# Minibinder mutations against bacterial 6-carboxy-5,6,7,8-tetrahydropterin synthase

Target sequence: MPYELKIETAFAAAHNLLNYCGQCENLHGHNWKIEIYVQGSELDKSGMLIDFKILKDHTNTILDVLDHTYLNELPIFTDKSPSSELIAEYIFIELEKMLSELPVQVKKIVAWESEKAAASFFR

Starting binder: GPRRYTSASLSSEKLSDAADDPLGRAEYRVTAELRFPDETEPASSTIKAKLNAKGRGAMVFDRGTSPTQKDAAILFKLEDGELRPQ

A model of the two together, with the target as the first chain:
Amino acid sequence: MPYELKIETAFAAAHNLLNYCGQCENLHGHNWKIEIYVQGSELDKSGMLIDFKILKDHTNTILDVLDHTYLNELPIFTDKSPSSELIAEYIFIELEKMLSELPVQVKKIVAWESEKAAASFFR
Amino acid sequence: GPRRYTSASLSSEKLSDAADDPLGRAEYRVTAELRFPDETEPASSTIKAKLNAKGRGAMVFDRGTSPTQKDAAILFKLEDGELRPQ
């Protein structure tokens, strides 16, 4: 697919990760930077794969569910450790649903938990 | 892990009603101050948060110097129109 668009956004949340013995680390938070990559080959009449405003609005709708929450108590993370990997996967799947009627595919979601550490989800 | 705080204080201001949001969430401006051992000044932050009927949320305090980038967080709950630390 010859066209790719990228946007960046962020959210802040708290979590605990469970270790292999069922012990929780101490409660802490991150400011996650989220990178969204979408791709396709069909442009609209204005020469856009998708309007960046529309892509940003959909992304923000997804992140509003996560932002300023304790992730462990969200139903989407029931019995799961809400890791950066699972966060990236969740955003990917929800954005796919929102874009399903458009000629654009979600390529990859990257969740940066710090300046030097990120997890990605892609098909 | 992140530094543990010794005290927290919260205040809030309601900005919008749940009826104004498609997802039924009321928006609040939340201000929190955390005090850490051996620090004379509290860490302060203000956010806008959308809270549902459960009224729970979190704030993250970016300290900027954490080697692991794990930031202090405070959990709160809206009870009887006031935010309380959890």

All structures and outcomes here are computed, and none has been measured in the laboratory.

## Trial 1: A49→L

With A49→L in binder strand 3, computed binding goes up. Both side chains pack against target H68, and the larger leucine may cover its ring better. Elsewhere, binder R56 gains contacts with target Y70 and E73, although some packing on target H28 and S114 is lost and binder D21 nears the like-charged target D64. This variant becomes the parent, the best design so far, on which further mutations are made.

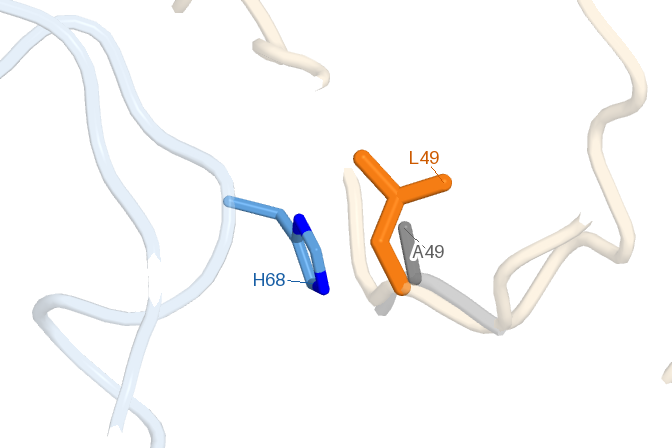
A49→L beside target H68, with the old side chain gray, the new one orange and target residues blue. Throughout, dashed lines are the polar contacts of just the one model drawn; a bond that most other predictions lack is treated as absent in the text.

## Trial 2: A58→R

A58→R is predicted to bind far worse. In the parent, this strand 4 alanine pairs its backbone with target H68 and rests against T69. The variant has no reliable docked arrangement, suggesting that a long, charged side chain cannot be accommodated where the backbones meet.

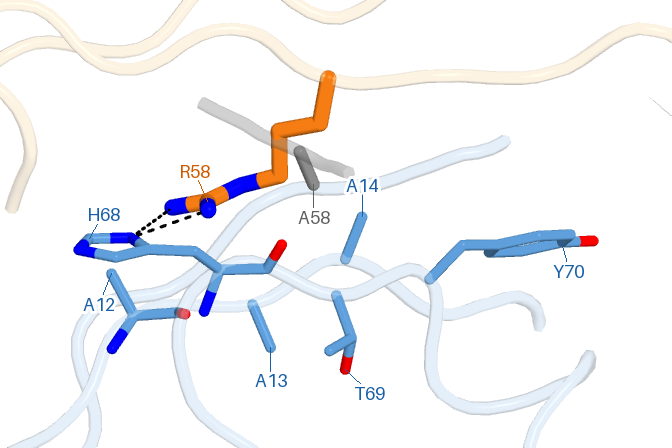
A58→R with target A12, A13, A14, H68, T69 and Y70.

## Trial 3: K70→R

The loop mutation K70→R comes out far behind in the prediction. Arginine keeps the lysine's packing on target H28 and adds a salt bridge to E25. However, binder R56 loses its recently gained contacts with target Y70 and E73, a cost that may outweigh the local gain.

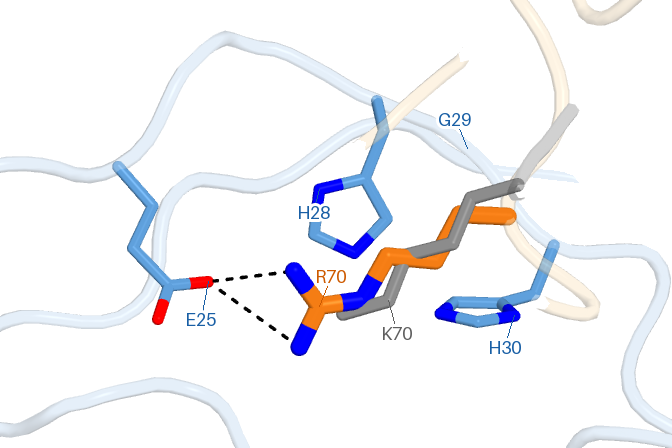
K70→R with target E25, H28, G29 and H30.

## Trial 4: G55→L

G55→L is predicted to boost binding and is carried forward. The loop glycine only grazes target E73, whereas leucine packs against it, plausibly along the nonpolar part of the glutamate side chain. The gain comes despite a lost backbone hydrogen bond from binder A58 to target H68.

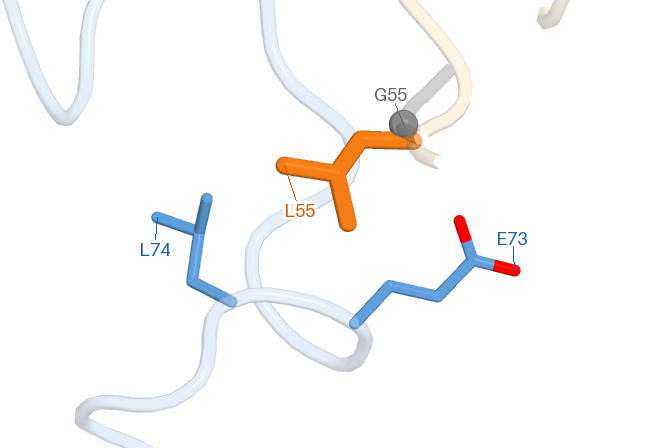
G55→L with target E73 and L74.

## Trial 5: K70→L

Computed binding goes down with K70→L. In the current parent, the lysine forms a salt bridge with target E25 and lies against H28. Leucine cannot pair with the acid and makes no stable target contact. Neighbouring binder D71 also loses its backbone pairing with target G29.

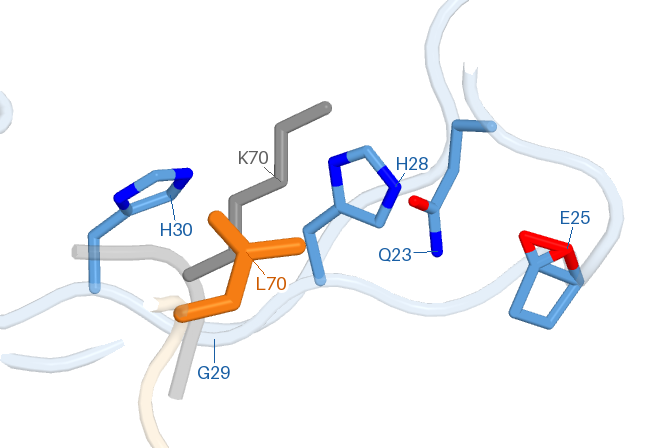
K70→L with target Q23, E25, H28, G29 and H30.

## Trial 6: A58→S

A58→S is expected to hurt greatly, and the binder can no longer be placed with confidence. Serine adds only a hydroxyl to the alanine that touches target T69, so bulk alone is an unlikely explanation. The site may also penalize a polar group left without a partner.

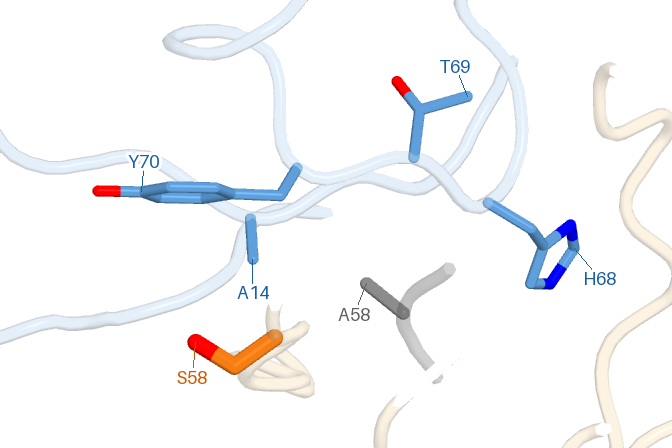
A58→S, laid onto the parent's pose, with target A14, H68, T69 and Y70.

## Trial 7: L75→Q

L75→Q in strand 5 is predicted to diminish binding sharply. The parent's leucine packs against target L27 and Y70, while the variant finds no convincing pose. Glutamine is similar in size, but its amide is probably a poor match for this hydrophobic patch.

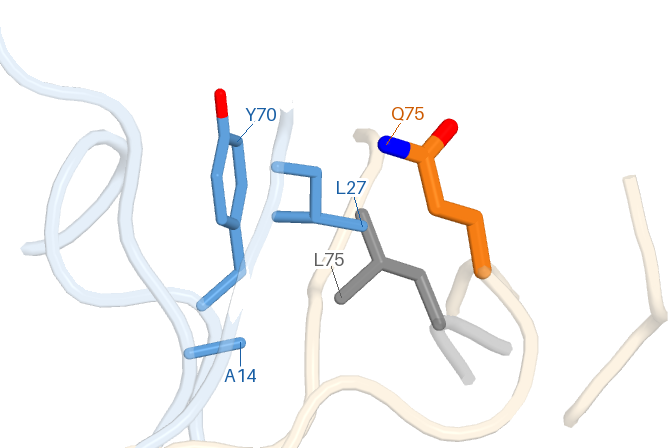
L75→Q, laid onto the parent's pose, with target A14, L27 and Y70.

## Trial 8: A73→E

The prediction puts A73→E far behind the parent, with no dependable binding mode. The strand 5 alanine sits against target L27. Glutamate would bring both bulk and charge to this close nonpolar contact, and either could be responsible.

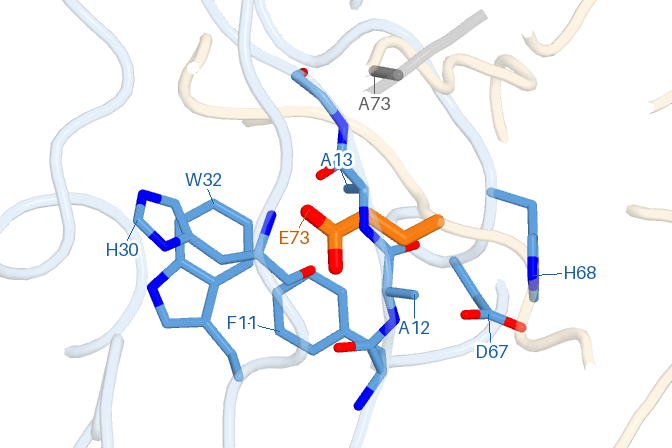
A73→E, laid onto the parent's pose, with target residues including A12, A13, A14, H30 and H68.

## Trial 9: A58→K

Computed binding falls steeply with A58→K. As with arginine, no trustworthy complex emerges to replace the alanine's backbone pairing with target H68 and packing on T69. Lysine's flexibility apparently does not offset its length and charge.

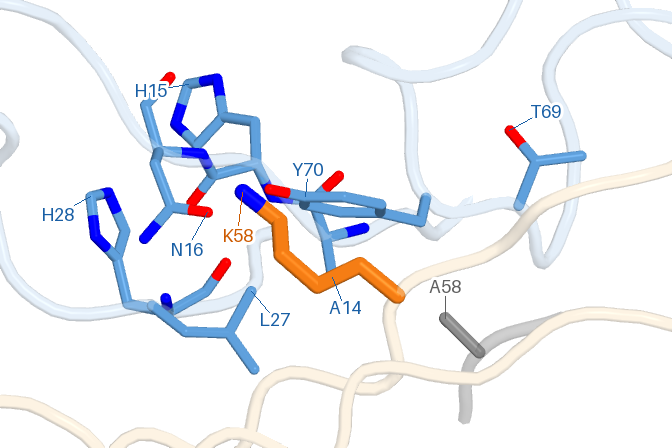
A58→K, laid onto the parent's pose, with target residues including A14, L27, T69 and Y70.

## Trial 10: D71→G

D71→G is predicted to bind worse. Both residues pair their backbone with target G29, so the contacts do not explain the decline. Glycine's flexibility may make this part of binder strand 5 harder to hold in shape.

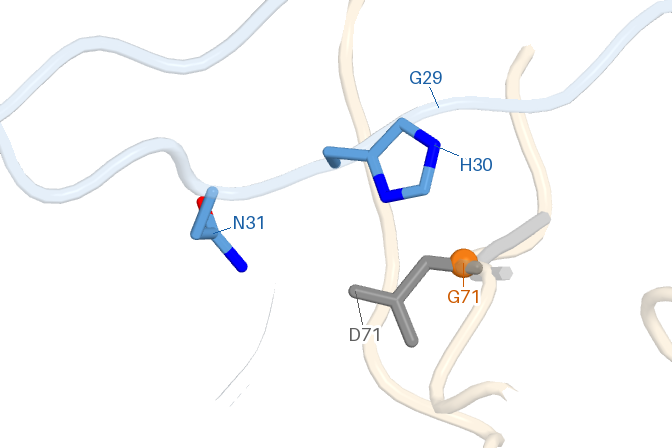
D71→G with target G29, H30 and N31.

## Trial 11: A58→Y

A58→Y comes out far behind in the prediction. Tyrosine retains the contacts with target H68 and T69 and reaches A12, A13, A14 and G29, but the binder shifts. Binder V60 leaves target A13 and G29, and binder D71 loses its backbone pairing with G29. The ring seems to win its contacts by displacing others.

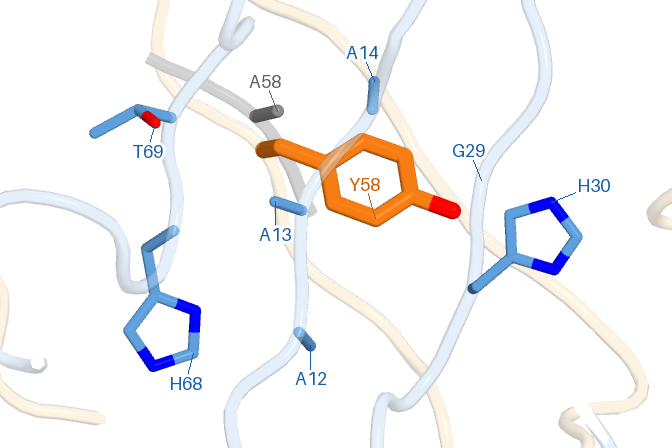
A58→Y with target A12, A13, A14, G29, H30, H68 and T69.

## Trial 12: R56→S

The loop mutation R56→S is predicted to bind better and joins the parent. Serine gives up arginine's salt bridge to target E73 and its packing on Y70 and E73. It keeps the backbone hydrogen bonds to both and hydrogen-bonds to E73 through its hydroxyl. A short donor may secure this loop at less cost in side-chain freedom.

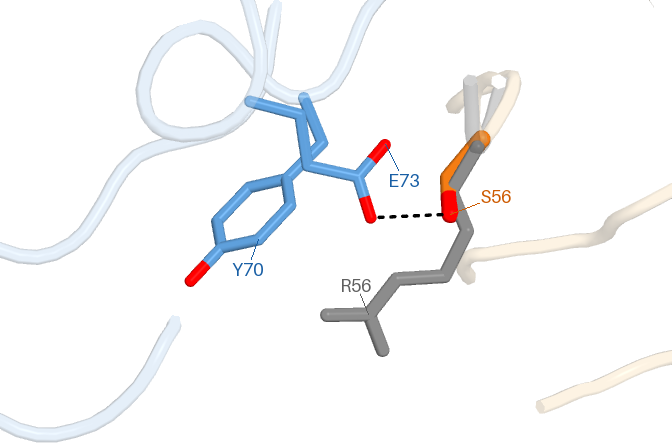
R56→S with target Y70 and E73.

## Trial 13: A58→Q

A58→Q is expected to hurt severely. The alanine's fit against target H68 and T69 gives way to an uncertain placement of the binder. Glutamine is neutral, so charge is not the common problem here. Every replacement tried is larger than alanine and carries a polar group.

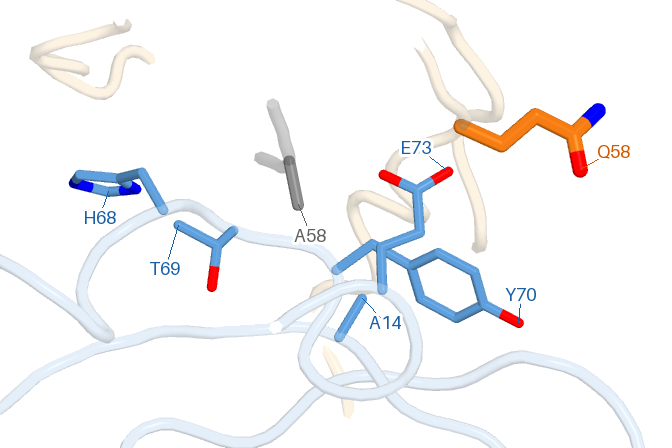
A58→Q, laid onto the parent's pose, with target A14, H68, T69, Y70 and E73.

## Trial 14: S66→H

With S66→H, computed binding drops sharply. The serine merely brushes target K116, and histidine holds no lasting contact. Nearby, binder P67 loses its backbone hydrogen bond to target S114, and binder T68 and Q69 lose theirs to H30. Serine may therefore matter mainly for the shape of this loop.

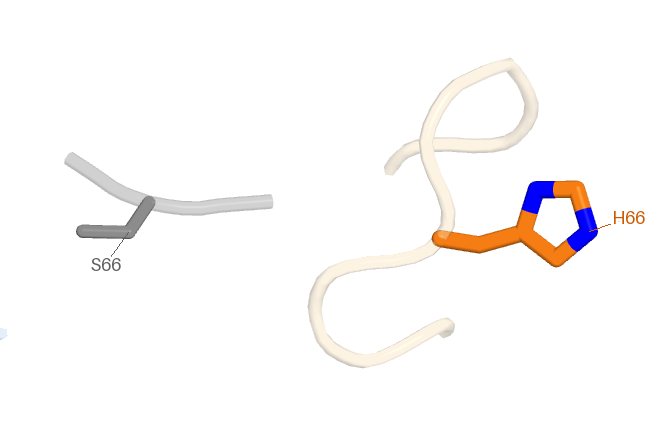
S66→H, with the parent laid onto the new pose.

## Trial 15: K48→F

K48→F in strand 3 is predicted to diminish binding greatly. Neither residue does more than skim target H68, so the aromatic ring adds no real packing. Binder T68 and Q69 lose their backbone hydrogen bonds to target H30, a remote effect that the local contacts leave unexplained.

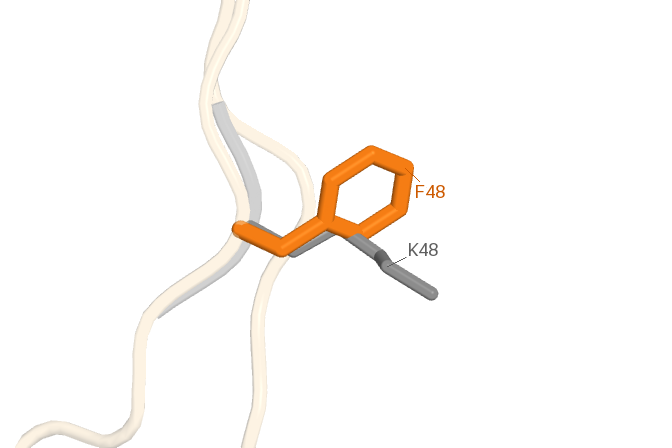
K48→F, with no target residue close enough to be drawn.

## Trial 16: L75→F

L75→F is predicted to bind much worse. Phenylalanine stays on target L27 but trades Y70 for A14, and the binder's P67–Q69 loop loses its backbone hydrogen bonds to target S114 and H30. Taken with the glutamine result, this suggests that the patch needs leucine's shape as well as its hydrophobicity.

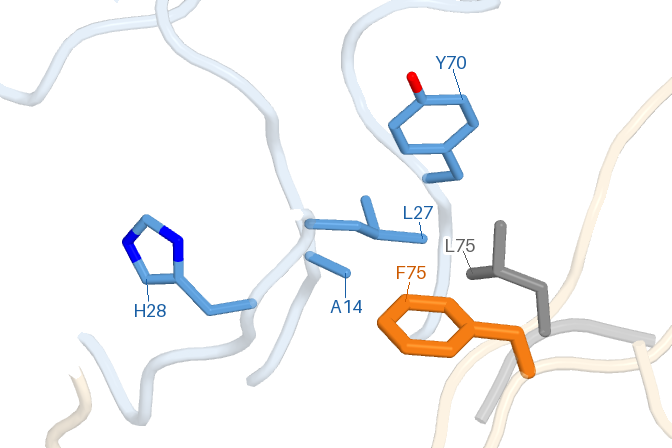
L75→F with target A14, L27, H28 and Y70.

## Trial 17: K70→V

K70→V leaves the design far behind in the prediction. Valine packs on target G29 and H30 in place of lysine's contacts with E25 and H28, and the adjacent binder loop loses its hydrogen bonds to target S114 and H30. Since arginine and leucine also fall short, the preference seems specific to lysine's combination of charge and shape.

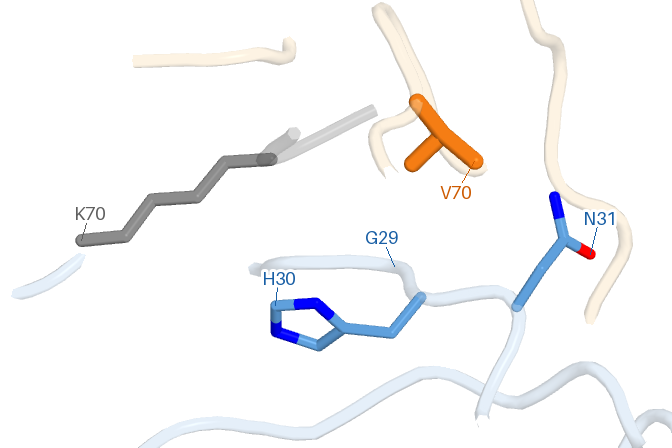
K70→V, with the parent laid onto the new pose, near target G29, H30 and N31.

## Trial 18: R25→H

Computed binding goes far down with R25→H. The loop arginine hydrogen-bonds to the backbone of target D64, which the shorter histidine probably cannot reach. Histidine has no consistent partner, the binder moves, and its P67–Q69 loop again loses the hydrogen bonds to target S114 and H30.

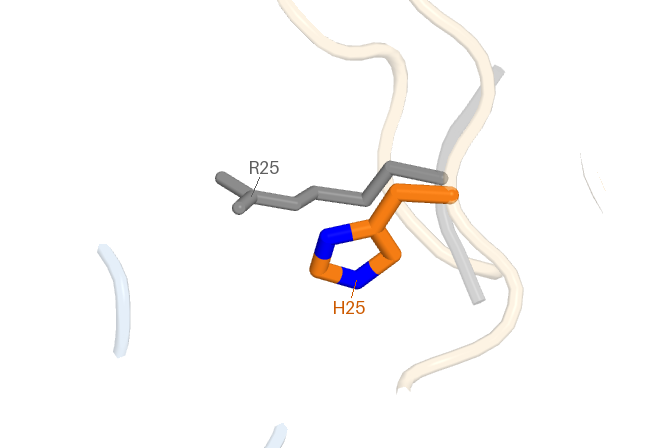
R25→H, with the parent laid onto the new pose.

## Trial 19: G57→A

G57→A in strand 4 leaves predicted binding about the same. Glycine lightly touches target H68, and alanine extends that faint contact to T69. The methyl group appears tolerated without adding much, and the parent keeps glycine.

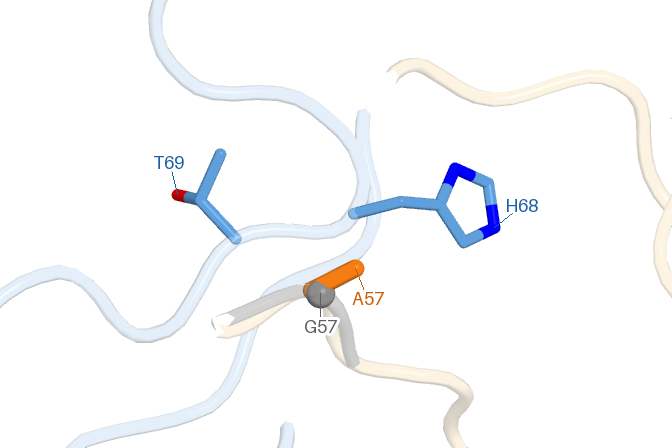
G57→A with target H68 and T69.

## Combined design: A49→L + G55→L + R56→S

The best design carries A49→L + G55→L + R56→S. It is predicted to bind far better than the starting binder, and its interface is modelled with confidence.

Final binder: GPRRYTSASLSSEKLSDAADDPLGRAEYRVTAELRFPDETEPASSTIKLKLNAKLSGAMVFDRGTSPTQKDAAILFKLEDGELRPQ

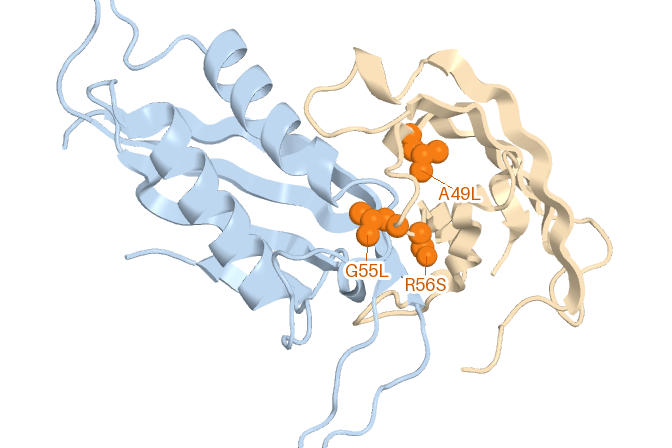
The final complex, with the target pale blue, the binder pale orange and side chains that differ from the start as orange spheres.

## What the target wants from a binder

The predictions favor a close fit built on backbone pairing: binder S56 with target Y70, binder A58 with target H68, and binder D71 with target G29. Backbone hydrogen bonds from the binder's P67–Q69 loop to target S114 and H30 also appear important, since their loss accompanies several steep declines in computed binding.

Small nonpolar side chains suit binder positions 58 and 73, with alanine preferred over everything tried. Leucine is favored at 49 against target H68, at 55 against E73, and at 75 against L27 and Y70. Binder I47 on target H68 and binder V60 on target A12, A13 and G29 add packing, though neither is varied. The preferred polar binder residues are serine at 56 for target E73, lysine at 70 for E25 and H28, and arginine at 25 for the D64 backbone.

The predictions disfavor larger or polar groups at binder 58, glutamate at 73, glycine at 71, and aromatic rings at 25, 48, 66 and 75. They also caution against judging a mutation by its own contacts, because a new salt bridge or broader packing can come with losses elsewhere in the interface.